# Minibinder replacements against an OmpA-like transmembrane domain

The target was the outer membrane protein OmpA-like transmembrane domain-containing protein from Chitinimonas sp. BJB300.

Target sequence: MKKLLPLIVVVGGFVAPAFAEDFYMGADLGRTNLKDTEDGSGFKGHATNVGVFGGYQFHPNVAVEVGYRDLGKVKDDLTEVINNVPVSVNASVKSHAVYASLLGIVPVSNETSLYGRLGAARLKVKSAATAIGLQIPDETLNKTKAMFGLGARSAVSKEFGLRVEYNQFGKIDGLKISTFFVAGDYHF

Starting binder sequence: KNKNMSPKEIFEIGAKMLKHLTKIVIILYDLEDLEEDDEEVEEKEEEAEEEVKELAKEIKKVRAAA

Modelled complex:
């Protein structure tokens, strides 16, 4: 991990006198929603998500962004049909991700913009389940999935802005993961 | 000041930046699972450094066009 410092230095070095292009960093807080899209399974739930991010707006309408998001732990109690036998299951899904995204930004006033997000995320997903009092071994998956978001940003000052965003990842083994979050960002 | 760049050029640069950034973040994220003395670590770090250099070239294109 000694090489993370060069990346941090490169990002910091772009704070110096750039035109309209600027670097920014921020944090987000929101709600992760998980839902199994397959009929009959019924796994669903929510958790708190938190994240941090950094980006570079190299055009008034375009930015690139990287980040880390802890999507939280979602639990649910289910009845699953296994070999035509109903079985009571206590299940949980814990996940976090890193991502890179391209943002398309449309100003709607001097202070407010709408934006869309397209990118890719590398997710680490840990699933656990207990059936009939027996613990099924945990499964950890590393998956790379597309991500999509829509949101709005409003400037509170020349450096600081607030965002709201709805975001989805590509399905992971039939699970739909979506987030709604607020974020603050600081433009250097 | 990016008035001289067509929408196609802006999108192409953004897509290349996204490509390189995606590789960088995945490499760094996956390195967390490796022991520090693993030989694969050095290979991954060198790969990430090369992607950073490629990203810097795209950033230079934007700054030169501004």

All structures and binding effects described here were computed predictions, not experimental measurements.

## The middle of the first helix

With p.Ile24Trp, the binder's predicted affinity for the target stayed about where it was. Ile24, on the binder's first helix, had made no steady contact, whereas the tryptophan reached Val11 on a helical stretch of the target. The indole was accommodated, but its extra hydrophobic contact apparently added little, and the starting design remained the incumbent.

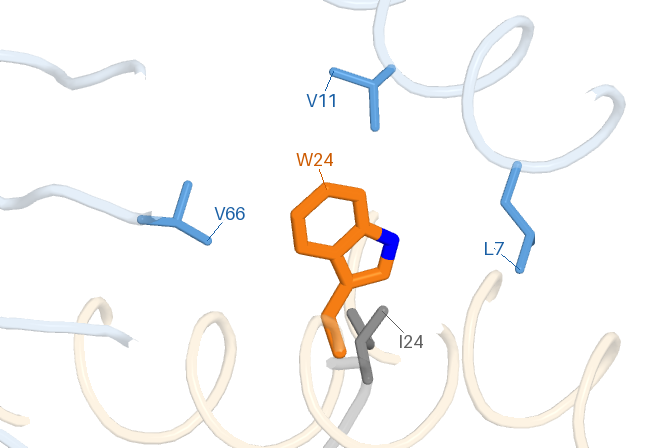
The p.Ile24Trp replacement near target Leu7, Val11 and Val66, with the old side chain in gray, the new one in orange and target residues in blue. Throughout, dashed lines are the polar contacts of just the one model drawn; the description keeps to bonds found in a majority of the models.

Relative to the incumbent, p.Leu21Phe was predicted to bind worse. Binder Leu21 lay against Val64 and Val66 on a target strand, and phenylalanine kept the same partners. New contacts even appeared elsewhere, including binder Met5 with target Phe58 and binder Leu18 with target Leu102, so the contacts did not explain the loss. Perhaps a flat, rigid ring fitted the valines less well than leucine, which stayed.

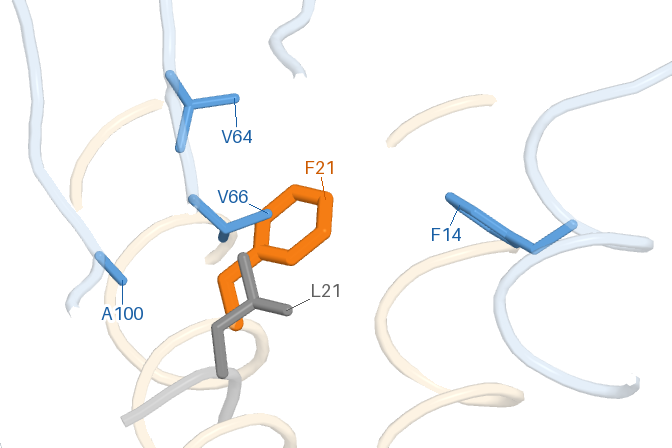
The p.Leu21Phe replacement beside target Phe14, Val64, Val66 and Ala100.

## Acidic positions on the two helices

The modelled interaction of the p.Glu49Gln mutant kept roughly the strength of the incumbent's. Position 49 sat on the binder's second helix, and neither the acid nor the amide engaged the target steadily. Removing the charge seemed to matter little there, and the replacement was not retained.

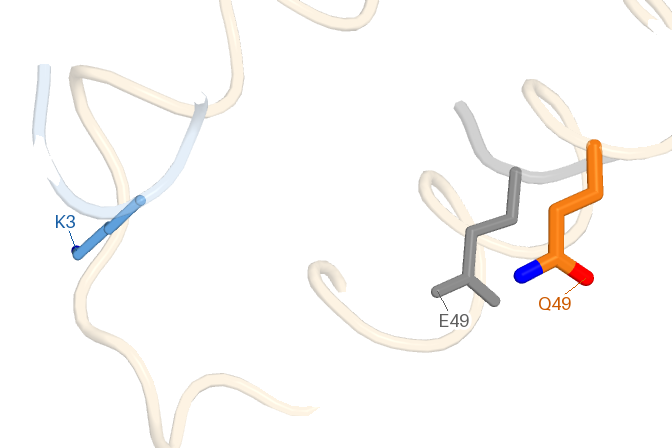
The p.Glu49Gln replacement, shown with target Lys3.

Following p.Asp33Pro, the binder was expected to hold the target less tightly. Asp33, at the end of the binder's first helix, had formed a salt bridge with target Lys124, which the proline only grazed. Losing that charge pair was the likeliest cause, although proline also lacks a backbone amide hydrogen and could have disturbed the last helical turn. Aspartate was kept.

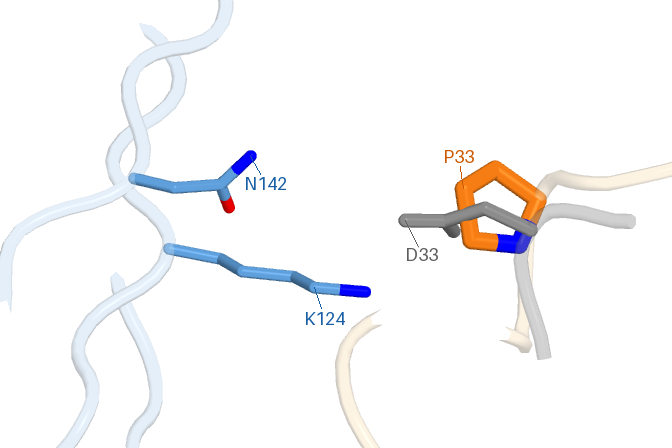
The p.Asp33Pro replacement near target Lys124 and Asn142.

When p.Glu49Asp was evaluated for its effect on binding, the prediction was neutral. The shorter acid, like the glutamate, found no lasting partner on the target, and a contact gained between binder Phe11 and target Leu102 brought no evident benefit. Taken with the glutamine mutant, this suggested that neither charge nor length mattered much at position 49. The incumbent was unchanged.

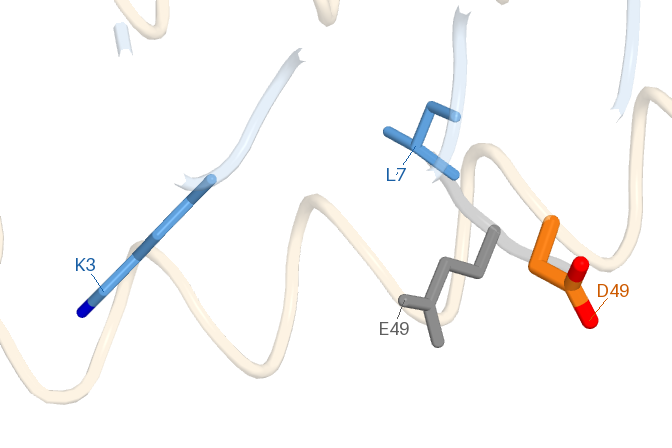
The p.Glu49Asp replacement, shown with target Lys3 and Leu7.

## The surface around target Tyr56 and Phe58

With p.Gly14Arg, predicted affinity fell sharply. Gly14, in the binder's first helix, had just brushed target Phe58, Val64 and Leu102, and the arginine mutant could not be placed reliably on the target. Having no side chain probably let the helix lie close to this hydrophobic surface, whereas arginine would have forced both bulk and charge into the gap. Glycine stayed.

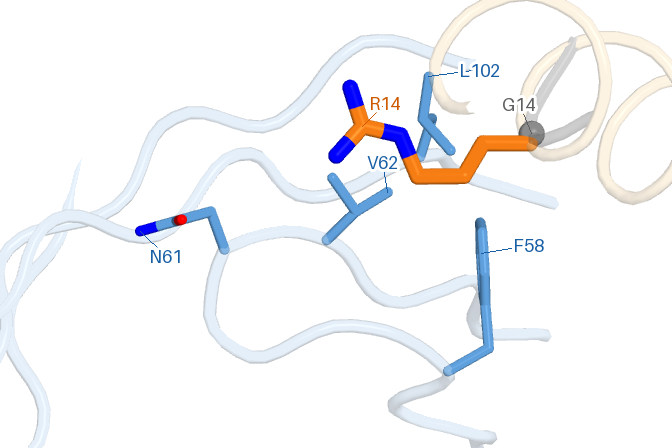
The p.Gly14Arg mutant laid onto the earlier design's pose, with target Phe58, Asn61, Val62 and Leu102.

Compared with the incumbent, p.Met17Glu was predicted to bind far worse. One helical turn along from Gly14, binder Met17 had nestled against target Tyr56, Phe58 and Val64. Glutamate lost the tyrosine and made only glancing contact with the other two, while a new contact between binder Ile59 and target Phe19 did not compensate. A flexible thioether suits aromatic and aliphatic neighbors, whereas a carboxylate presumably gave up water there without finding a countercharge. The mutant was dropped.

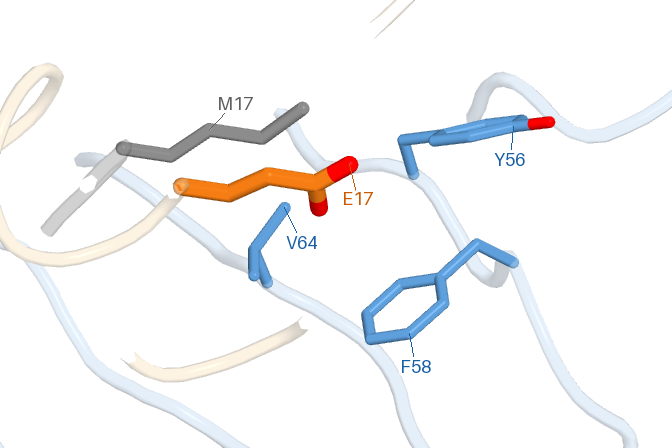
The p.Met17Glu replacement against target Tyr56, Phe58 and Val64.

The interaction of the p.Ile59Lys mutant was computed to be much weaker than the incumbent's. From the binder's second helix, Ile59 had rested on target Phe14 and Tyr56. With lysine, no dependable bound arrangement emerged, so there were no new contacts to interpret. The likely difficulty was a charged group on a nonpolar patch, and isoleucine was retained.

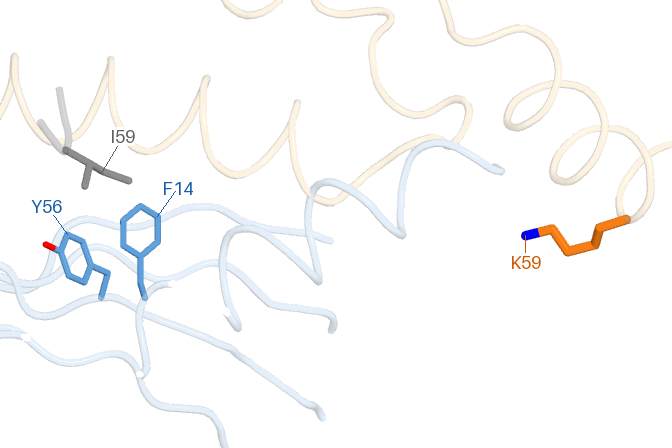
The p.Ile59Lys mutant laid onto the earlier design's pose, with target Phe14 and Tyr56.

After p.Ile10Val, the binder was predicted to grip the target more tightly. Ile10, early in the binder's first helix, had contacted target His59 and Val62. Valine kept both and also reached target Phe58, as did binder Met5. Since a smaller side chain had gained a partner, trimming one carbon may have let this end of the binder settle closer while staying hydrophobic. This mutant became the incumbent.

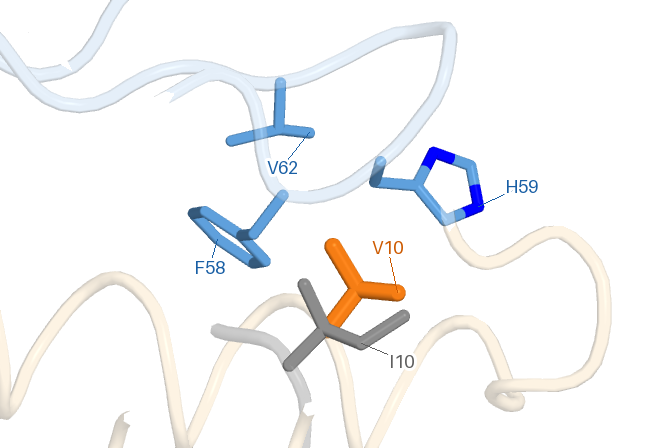
The p.Ile10Val replacement beside target Phe58, His59 and Val62.

Assessed on that new background, p.Gly14Leu had a strongly unfavorable predicted effect on binding. Where binder Gly14 had skimmed target Phe58, Val64 and Leu102, leucine left the complex without a trustworthy model. Leucine should have suited those neighbors chemically, so its sharing the fate of arginine pointed to lack of room as the common problem. Glycine was again kept.

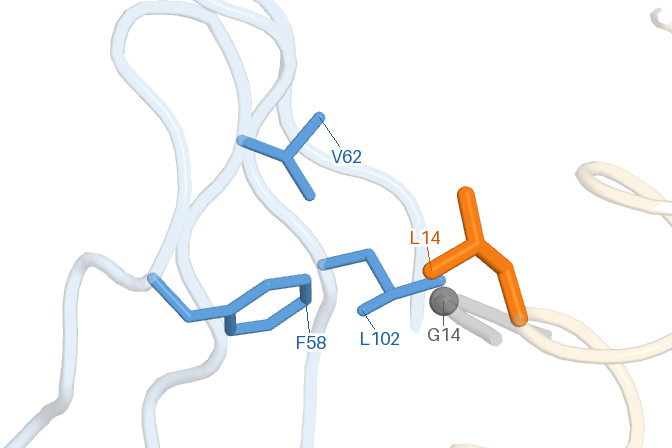
The p.Gly14Leu replacement near target Phe58, Val62 and Leu102.

## The strands around target Arg122

With p.Ile26Phe, the modelled affinity rose. Ile26, in the later part of the binder's first helix, had touched only target Arg122. The phenyl ring kept that contact and spread over Val98, Ala120, Ala121 and Thr144. These small side chains plausibly left a shallow bed for a broad ring, with the arginine alongside it.

Other contacts shifted too. Binder Tyr29 gained a hydrogen bond to the backbone of target Lys124, binder Glu32 formed a salt bridge with that lysine, and binder Arg63 hydrogen-bonded to the backbone of target Glu21. Binder Val25 lost its contact with target Val98. The benefit may therefore have extended beyond the ring itself. The mutant, carrying both Val10 and Phe26, became the incumbent.

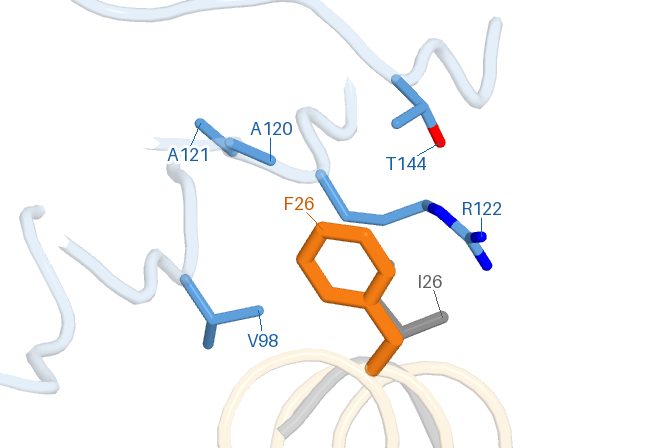
The p.Ile26Phe replacement among target Val98, Ala120, Ala121, Arg122 and Thr144.

Against this incumbent, p.Phe26Val was predicted to bind worse. Like the original isoleucine, valine reached only target Arg122, and the recently gained backbone hydrogen bonds made by binder Tyr29 and Arg63 disappeared. Binder Val25 recovered target Val98, and binder Val41 and Ala48 picked up target Lys3 and Leu7, but these did not offset the losses. Both branched aliphatic residues thus seemed unable to cover the patch as the ring had, and Phe26 stayed.

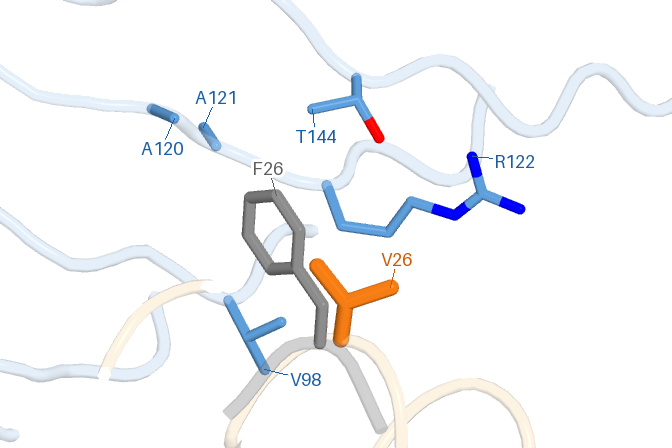
The p.Phe26Val replacement, shown with target Val98, Ala120, Ala121, Arg122 and Thr144.

## The Tyr56 and His59 side and the binder's N terminus

The predicted interaction of the p.Ile59Met mutant was about as strong as the incumbent's. In this background, binder Ile59 lay against target Phe19 and Tyr56, and methionine kept the tyrosine while exchanging Phe19 for Phe23. Elsewhere, binder Asp30 made added contact with target Arg122, and binder Arg63 lost its hydrogen bond to the backbone of target Glu21. Set beside the lysine result, this implied that position 59 needed nonpolar character more than a particular shape. Isoleucine remained.

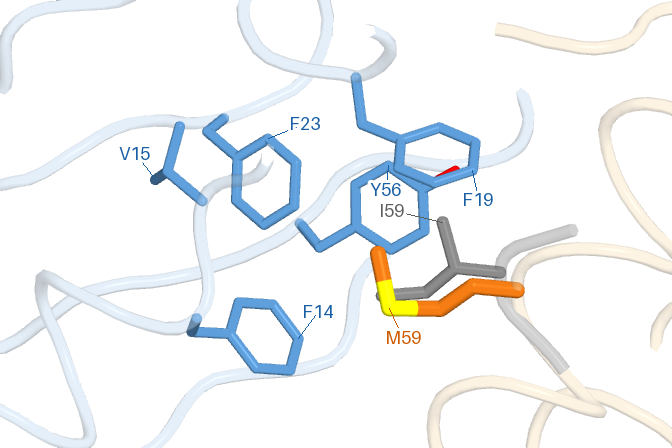
The p.Ile59Met replacement near target Phe14, Val15, Phe19, Phe23 and Tyr56.

Following p.Val10Arg, the binder was expected to bind far less tightly. Binder Val10 had fitted against target Phe58, His59 and Val62. Arginine still touched the latter two and added a hydrogen bond to the histidine, but it lost Phe58. That bond was evidently poor compensation for a long, charged side chain at a site where even isoleucine had seemed larger than ideal. Valine was kept.

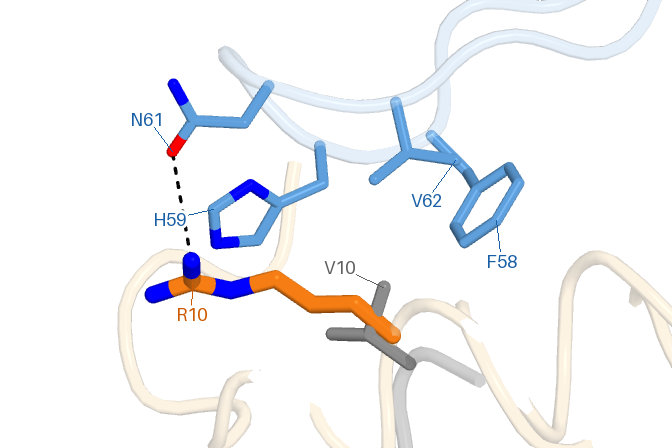
The p.Val10Arg replacement beside target Phe58, His59, Asn61 and Val62.

When p.Lys1Met was evaluated, its computed effect on binding was neutral. Lys1, in the binder's N-terminal loop, had hydrogen-bonded through its backbone to target Asp22 and leaned on Gln57, His59 and Pro60. Methionine preserved all of this and added target Phe58, while binder Leu18 and Ala48 gained contacts with target Leu102 and Leu7. Because the hydrogen bond came from the main chain, the lysine's charge was probably dispensable. The replacement was not adopted.

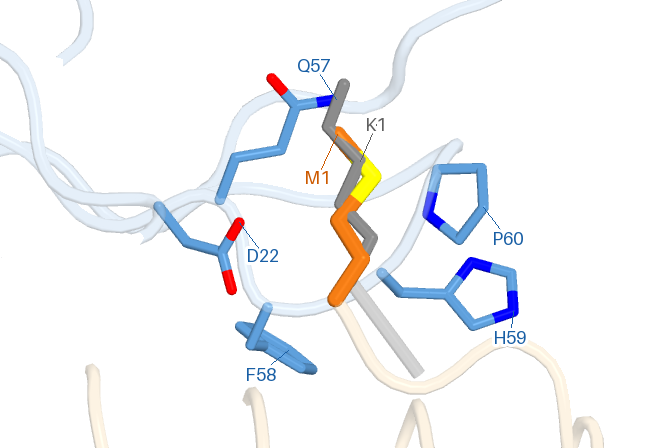
The p.Lys1Met replacement among target Asp22, Gln57, Phe58, His59 and Pro60.

## What the target wants from a binder

The best design overall carried p.Ile10Val/p.Ile26Phe. It was predicted to bind better than the starting design, and its interface was modelled with confidence.

Final binder sequence: KNKNMSPKEVFEIGAKMLKHLTKIVFILYDLEDLEEDDEEVEEKEEEAEEEVKELAKEIKKVRAAA

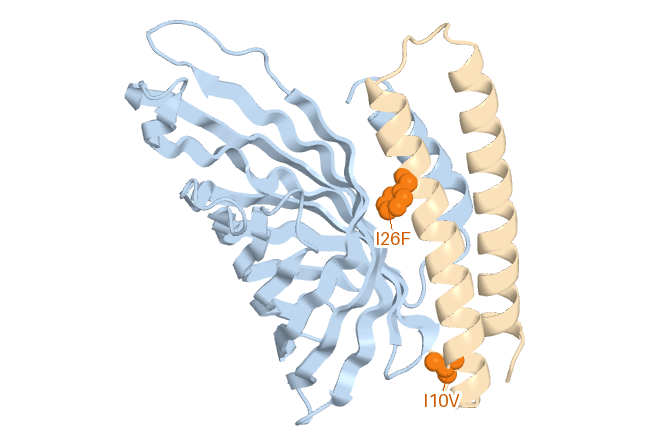
The whole final complex, with the target in pale blue, the binder in pale orange and the side chains that differ from the start as orange spheres.

The predictions favored a closely fitted, nonpolar first helix lying across the target's strands. On the binder, that meant a compact valine at position 10, glycine at 14, methionine at 17 and leucine at 21, together covering the surface from target Tyr56 to Val66. Further along, they favored an aromatic ring at binder position 26, over target Val98 and Ala120 and beside Arg122. On the second helix, either isoleucine or methionine at position 59 served against target Tyr56.

Polar contacts gathered where the first helix ended. Binder Tyr29 hydrogen-bonded to target His96 and the Lys124 backbone, binder Asp30 paired with target Arg122, and binder Glu32 and Asp33 paired with target Lys124. Of these, only Asp33 was replaced, and the predictions favored keeping the acid. Binder positions 1, 24 and 49 tolerated the replacements tried without predicted gain.

The predictions argued most strongly against charge at binder positions 10, 17 and 59 and against bulk at 14. They also disfavored phenylalanine at 21, a smaller aliphatic residue in place of the ring at 26, and proline at 33.